Scientist: How does a binder cover exposed hydrophobic side chains when positive charges and polar groups lie right beside them? That is the problem posed by this largely helical site on bL17, a protein of the bacterial large ribosomal subunit.

The target sequence is: MRHRVAGRKLSRPTGHRLSMYFNLAAELLRHESIMTTEAKAKEARIMTDKMITLGKSGGLHSRRQALALLGDKKVVEKVFGELATRYANRSGGYTRVLKSGSRRGDGASMALLELVR

The starting minibinder, 91 residues long, is: DPEIDSVIDTFEDIMGMLEKIREAVQEEIDSTKERLKNPNLSRKERRDLEQQLREHKRSYREIERKMRGVRKNFRINLREIIQHARERAAQ

The two are predicted to dock like this:
Amino acid sequence: MRHRVAGRKLSRPTGHRLSMYFNLAAELLRHESIMTTEAKAKEARIMTDKMITLGKSGGLHSRRQALALLGDKKVVEKVFGELATRYANRSGGYTRVLKSGSRRGDGASMALLELVR
Amino acid sequence: DPEIDSVIDTFEDIMGMLEKIREAVQEEIDSTKERLKNPNLSRKERRDLEQQLREHKRSYREIERKMRGVRKNFRINLREIIQHARERAAQ
């Protein structure tokens, strides 16, 4: 078995990484800055960008789908309110990744993932 | 109809993303099962892999729950748009 060639990761796969995939976007939207691996940051950006796009379009239909994905009503309210207003005049690029070196134990490439202000 | 088109586009985009994630989690399940076939695993290594497998399977079920929710919401969204159009036409 090849170690993580297809997954872009050299660290040991764990189920908590996959669980965090769905929750990382919610945590990013909630806290606006999170520390994670570069690989997780890439995946969380994709979902976060989609959620912000839904919030900008607005409406009950989009809000319903965002709640099904994020699972946290307060985060959805933020996305459809404050964040929708903040990003109203930006057509993408709502997040940035700042490389933060390697994690000491396993050498994983770490990143600070943030919403752009 | 731009409202119907928006609801369909949103649904297809979200489902496409979830399907790709489900495929990736299935690959992790299959890989972990293959690693568990190694007879030279220590007791600790076997326990760690078994825990990983349980966590991957839990993630798979979570993705499927999200997909069911997204499909349910899609049907509700379409029904509401059609009902609203009928109500406007009756005025």
């Amino acid at each position: 078995m090849r170690h993580r060639v297809a997954g872009r990761k050299l660290s040991r796969p764990t189920g908590h990484r996959l669980s965090m995939y769905f929750n990382l976007a919610a945590e990013l939207l909630r806290h606006e800055s999170i520390m994670t691996t570069e690989a997780k940051a890439k995946e969380a950006r994709i979902m976060t960008d989609k959620m912000i796009t839904l919030g900008k379009s607005g409406g009950l239909h989009s809000r319903r789908q965002a709640l099904a994905l994020l699972g946290d009503k307060k985060v959805v309210e933020k996305v459809f309110g404050e964040l929708a207003t903040r990003y109203a005049n930006r057509s993408g690029g709502y997040t940035r990744v700042l490389k933060s070196g390697s994690r000491r134990g396993d050498g994983a490439s770490m990143a600070l993932l943030e919403l752009v202000r | 109809d731009p409202e119907i088109d928006s609801v369909i586009d949103t649904f297809e985009d979200i489902m496409g993303m979830l399907e790709k994630i489900r495929e990736a989690v299935q690959e992790e399940i299959d890989s972990t099962k293959e690693r568990l076939k190694n007879p030279n695993l220590s007791r600790k290594e076997r326990r760690d892999l078994e825990q990983q497998l349980r966590e991957h399977k839990r993630s798979y079920r979570e993705i499927e729950r999200k997909m069911r929710g997204v499909r349910k919401n899609f049907r509700i969204n379409l029904r509401e748009i059609i009902q609203h159009a009928r109500e406007r036409a009756a005025q």

Colleague: Two binder helices lie against that surface. Every structure and outcome we discuss is computed, and none is measured.

Scientist: How do the binder mutations Ile21→Leu and Gln52→Leu look together for binding?

Colleague: Promising: predicted binding improves. In the first helix, Leu21 keeps isoleucine's contacts with target Tyr21 and Phe22 and also reaches Glu43. In the second, position 52 loses its glancing contact with target Arg12 and Thr14. Leucine's shape may fit better at 21, but neither mutation is tried alone. This design becomes the current lead, and each design builds on the lead of the moment.

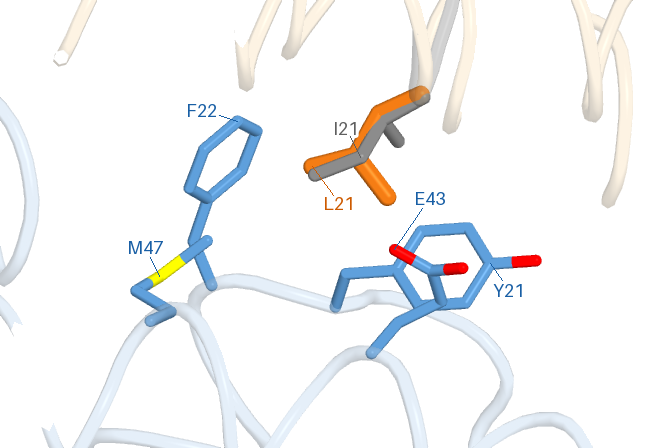
Ile21→Leu beside target Tyr21, Phe22, Glu43 and Met47, with the old side chain gray, the new one orange and target residues blue. Dashes in these pictures mark polar contacts in a single prediction; the discussion ignores those that don't recur across predictions.

Scientist: Could Leu18→Tyr give the binder a tighter hold?

Colleague: No, a far looser one is predicted. Leu18, in the first helix, rests against target Phe22 and Leu69. With tyrosine, no reliable binding arrangement emerges, perhaps because its ring and hydroxyl are too bulky and polar for that hydrophobic spot.

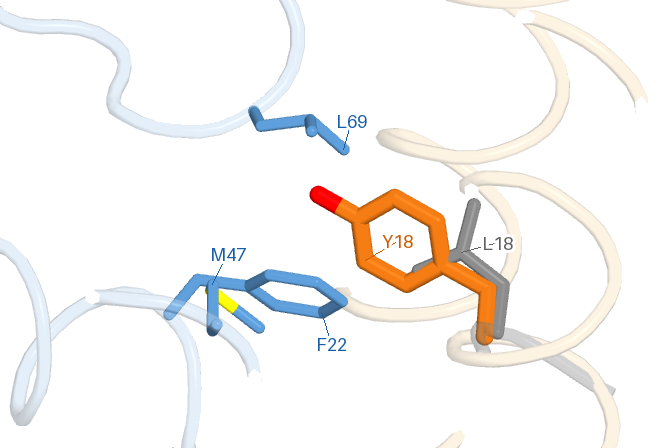
Leu18→Tyr, overlaid on the lead's pose, near target Phe22, Met47 and Leu69.

Scientist: Does binding survive Lys66→Ala intact?

Colleague: No, it is predicted to weaken greatly. From the second helix, Lys66 lies against target Phe22 and Leu69 and hydrogen-bonds to the backbone of Ala68 and Leu69. Alanine keeps only the Phe22 contact, and new contacts from binder Ile14 and Glu62 do not compensate. Lysine probably serves through both its long carbon chain and its amino tip.

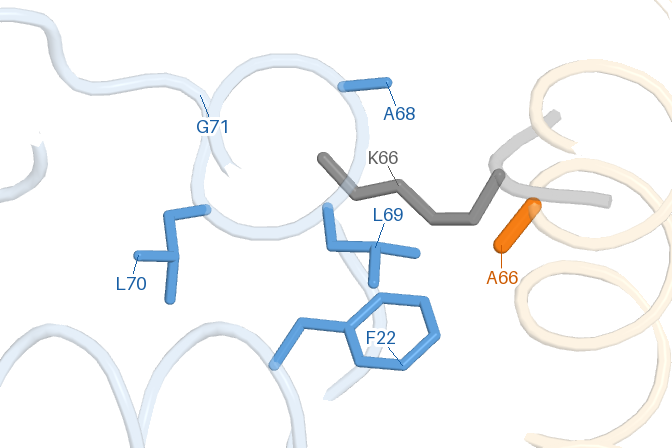
Lys66→Ala with target Phe22, Ala68 and Leu69.

Scientist: What happens to affinity with Asn77→Thr?

Colleague: Predicted affinity falls. Like asparagine, threonine at this second-helix position touches target His61 and hydrogen-bonds to His61 and Arg64. Binder Ile81 loses its contact with His61, while binder Thr10 and Ile14 gain contacts. These changes do not clearly explain the decline.

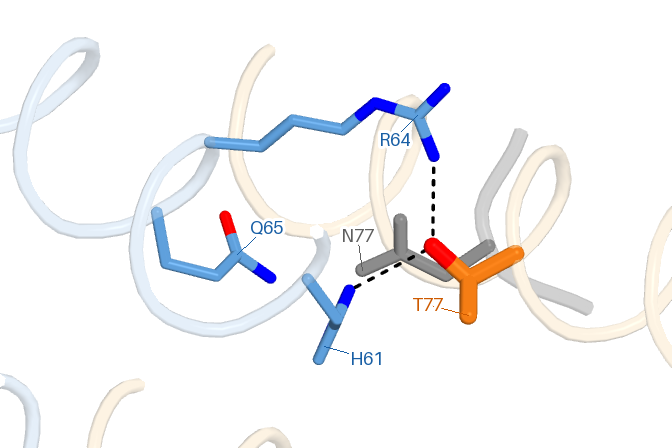
Asn77→Thr with target His61, Arg64 and Gln65.

Scientist: How does Arg58→Leu with Asn73→Asp look?

Colleague: Very poor; modelled binding deteriorates sharply. Both sit in the second helix. Arg58 only grazes target Leu18 and Met20, whereas Asn73 lies against target Arg64 and hydrogen-bonds to its backbone and to Gln65. The variant cannot be placed with confidence. Position 73 has more to lose, though this pair cannot separate the effects.

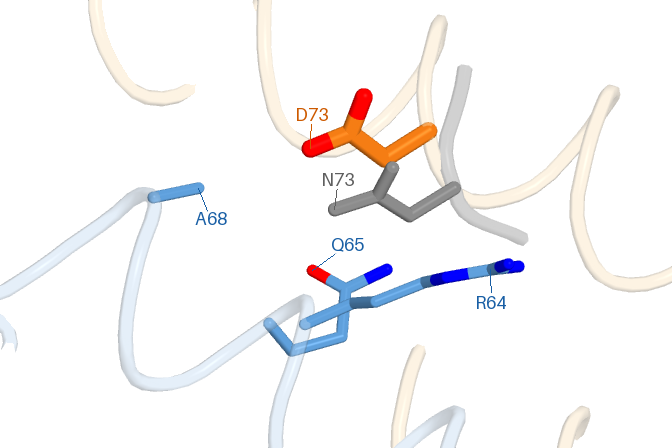
Asn73→Asp with target Arg64, Gln65 and Ala68.

Scientist: Could Leu21→Gln with Asn77→Asp tighten the hold?

Colleague: No, the expected hold stays similar. Gln21 still meets target Tyr21 and Phe22 but loses Glu43. Asp77 keeps its hydrogen bond to target His61 and forms a salt bridge with Arg64, while binder Glu80 loses its own bridge to that arginine. The binder shifts and trades other contacts too, so gains and losses may cancel. Neither mutation is kept.

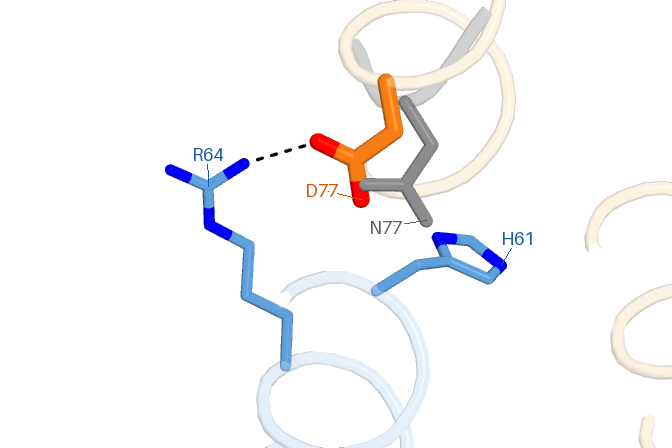
Asn77→Asp with target His61 and Arg64, the old binder overlaid on the new pose.

Scientist: Does binding stay intact with Asn73→Asp alone?

Colleague: No, it weakens severely in the prediction, leaving no dependable pose, so this mutation is damaging without any change at 58. Asparagine's amide can donate a hydrogen bond to a backbone carbonyl, and aspartate cannot. Losing the bond to target Arg64's backbone probably outweighs any attraction to its positive side chain.

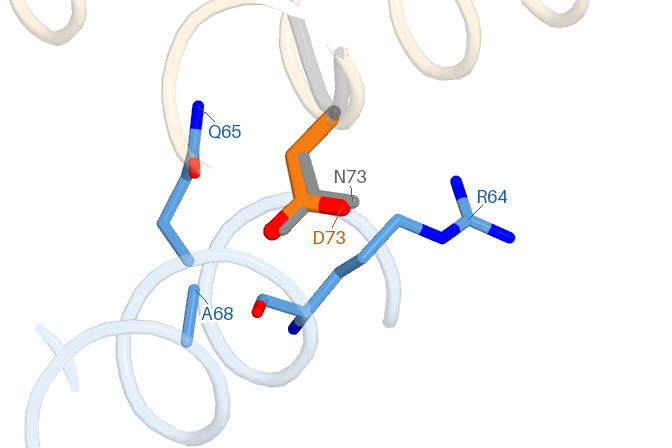
Asn73→Asp, overlaid on the lead's pose, near target Arg64, Gln65 and Ala68.

Scientist: What does Asp13→Thr do to affinity?

Colleague: Computed affinity falls steeply. Asp13, in the first helix, forms a salt bridge with target Lys50. Threonine still touches that lysine, but the bridge disappears and the binder shifts. The charge pair seems to help position the helix.

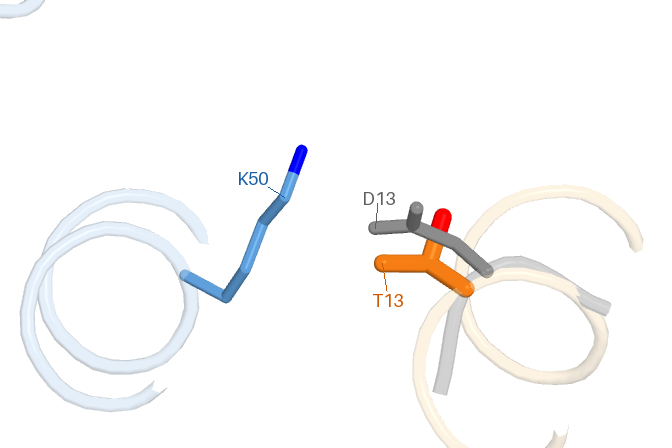
Asp13→Thr beside target Lys50.

Scientist: How do Asp13→Pro and Asn73→Arg look together?

Colleague: Poor; predicted binding is far worse, with no trustworthy pose. Proline cannot pair with target Lys50 and tends to disrupt helices. Arginine puts a long, positive side chain where a compact amide meets target Arg64 and Gln65. Either could be responsible.

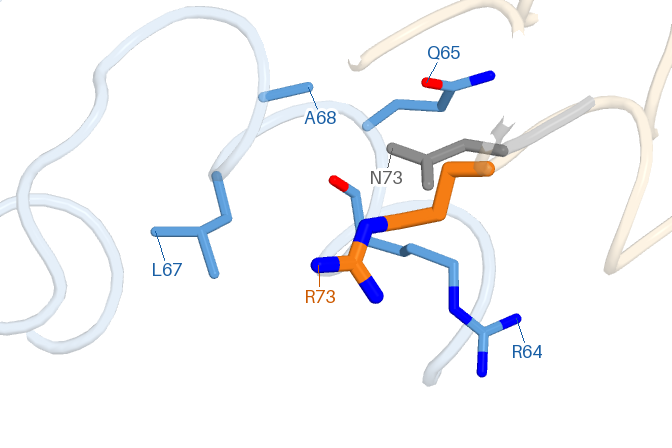
Asn73→Arg, overlaid on the lead's pose, near target Arg64, Gln65 and Ala68.

Scientist: Could Leu21→Gln with Lys66→Met strengthen the hold?

Colleague: No, the modelled hold is much looser, and the binder's placement becomes uncertain. Glutamine brings polarity against target Tyr21 and Phe22, while methionine lacks lysine's donor for the backbone of target Ala68 and Leu69. Since Gln21 is tolerated alongside Asp77, I suspect Met66, but its effect is not isolated.

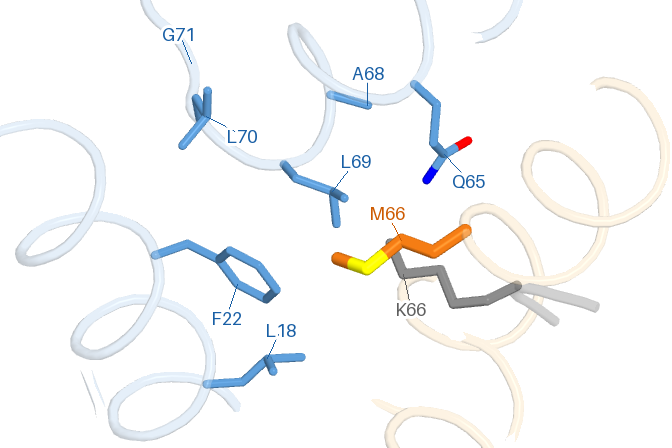
Lys66→Met with target Phe22, Ala68, Leu69 and their neighbours.

Scientist: Does binding come through Ile14→Val and Glu62→Trp intact?

Colleague: No, a large weakening is predicted, without a convincing pose. Ile14, in the first helix, contacts target Gln65 and Leu69, and Glu62, in the second, contacts target Phe22. Valine may leave a gap, or tryptophan may crowd the interface.

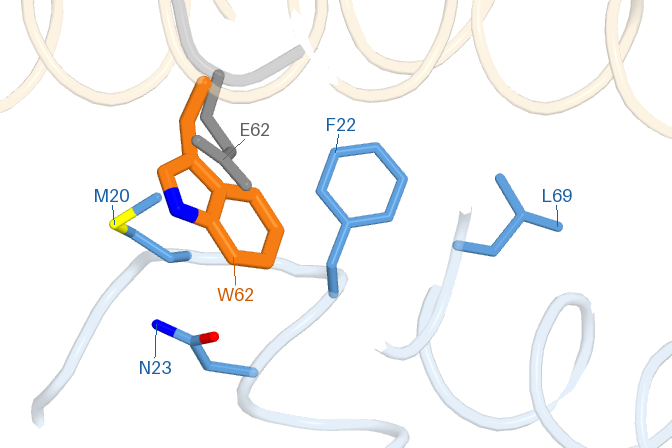
Glu62→Trp, overlaid on the lead's pose, near target Met20, Phe22, Asn23 and Leu69.

Scientist: What happens to affinity when Asp13→Glu is introduced?

Colleague: Predicted affinity holds about steady. Glutamate keeps the salt bridge to target Lys50, though it no longer nestles against that residue, and binder Ile81 loses target His61. Charge appears to matter more than length here. The current lead retains Asp13.

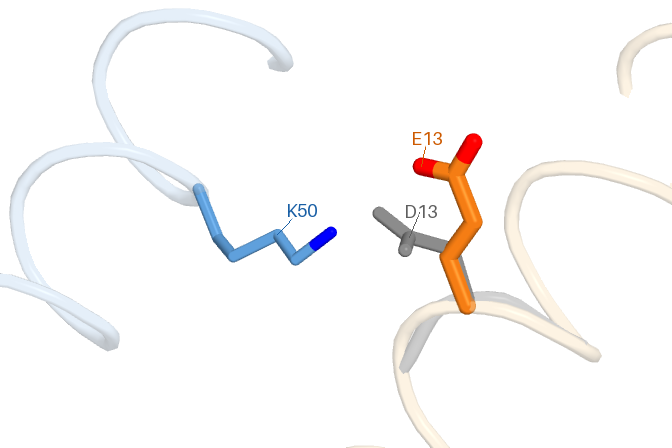
Asp13→Glu beside target Lys50, the old binder overlaid on the new pose.

Scientist: How does Leu21→Phe look for binding?

Colleague: Promising: computed binding improves. Phenylalanine preserves the contacts with target Tyr21, Phe22 and Glu43 and adds Met47. Its broad ring plausibly covers this patch of aromatic and methionine side chains more fully. This design is now the current lead.

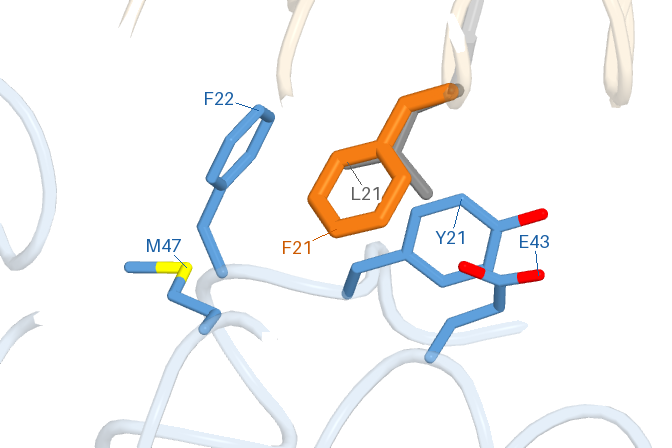
Leu21→Phe with target Tyr21, Phe22, Glu43 and Met47.

Scientist: Could Asp13→Phe give a tighter hold?

Colleague: No, a much looser hold is expected. The ring touches target Lys50 but cannot form the salt bridge. The binder shifts, and its Met17, Phe21 and Glu62 lose contact with target Lys50, Glu43 and Phe22, respectively. As with threonine, touching the lysine seems no substitute for pairing with its charge.

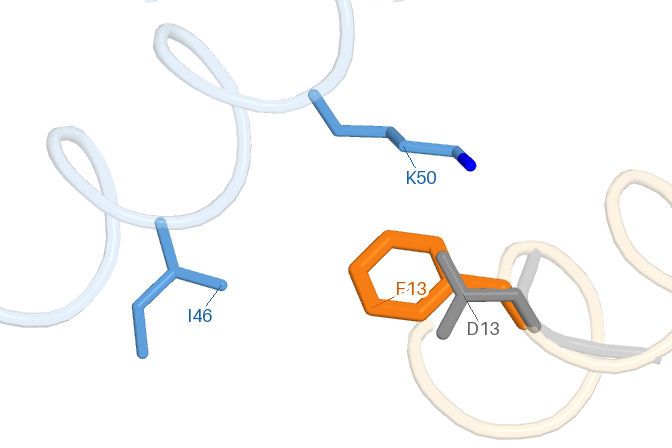
Asp13→Phe with target Ile46 and Lys50, the old binder overlaid on the new pose.

Scientist: Is binding preserved with Phe21→Leu and Glu55→Phe?

Colleague: No, predicted binding drops a long way. Leu21 gives up target Glu43 and Met47. In the second helix, Glu55 only brushes target Leu18, whereas Phe55 meets target His16 and Arg17. Meanwhile, binder Met17 loses target Ile46, and binder Lys66 loses target Leu69. Undoing the favorable ring at 21 probably explains part of the drop, and Phe55 may add to it.

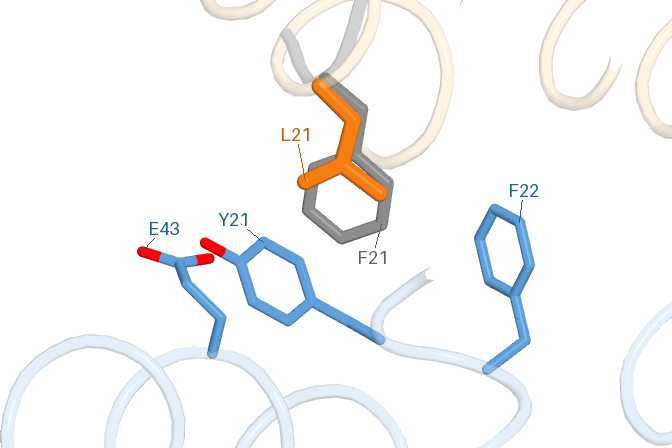
Phe21→Leu with target Tyr21, Phe22 and Glu43, the old binder overlaid on the new pose.

Scientist: What happens to affinity with Ile14→Leu?

Colleague: Modelled affinity rises. Leu14 keeps target Gln65 and Leu69 and also reaches Lys50, although binder Lys66 loses its hydrogen bond to the Leu69 backbone. Moving the side chain's branch outward may improve the fit, and leucine also suits helices well. The mutation joins the current lead.

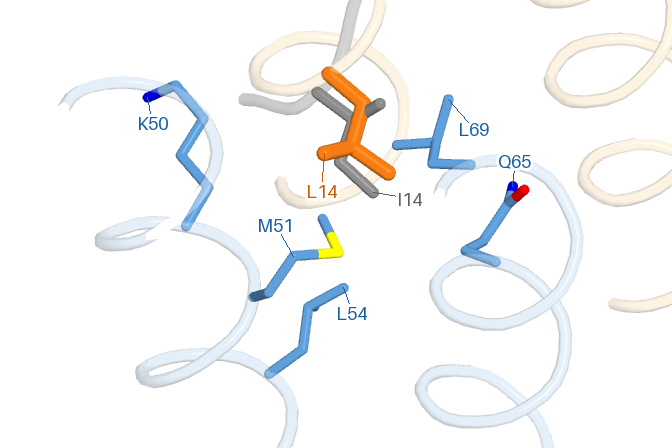
Ile14→Leu with target Lys50, Met51, Leu54, Gln65 and Leu69.

Scientist: Which design is best overall?

Colleague: That one, with far better predicted binding than the start. It carries Ile14→Leu, Ile21→Phe and Gln52→Leu, though Leu52 has no demonstrated benefit of its own.

Its sequence is: DPEIDSVIDTFEDLMGMLEKFREAVQEEIDSTKERLKNPNLSRKERRDLEQLLREHKRSYREIERKMRGVRKNFRINLREIIQHARERAAQ

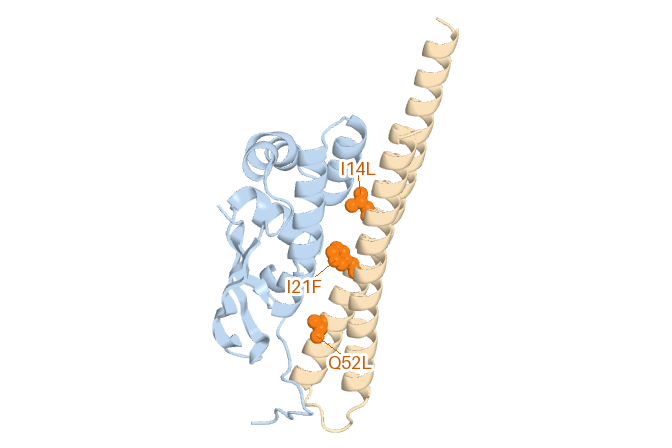
The final complex, with the target pale blue, the binder pale orange and side chains that differ from the start as orange spheres.

Scientist: So what does this target want from a binder?

Colleague: The predictions favor a closely fitted hydrophobic face on the first helix: leucine at 14 against target Lys50, Gln65 and Leu69, leucine at 18 against target Phe22 and Leu69, and phenylalanine at 21 reaching from target Tyr21 and Phe22 to Met47.

Around that face, they favor an acidic residue at 13 for target Lys50, lysine at 66 to cover target Phe22 and bond to the Ala68 backbone, and asparagine at 73 for target Arg64 and Gln65. At 77, asparagine does better than threonine, while aspartate is tolerated in the one pairing tried.

They argue against removing the charge at 13, putting tyrosine at 18, trimming 66 to alanine or making 73 an aspartate. Even beside a target arginine, a negative charge appears to be a poor trade for a well-placed hydrogen bond to the backbone.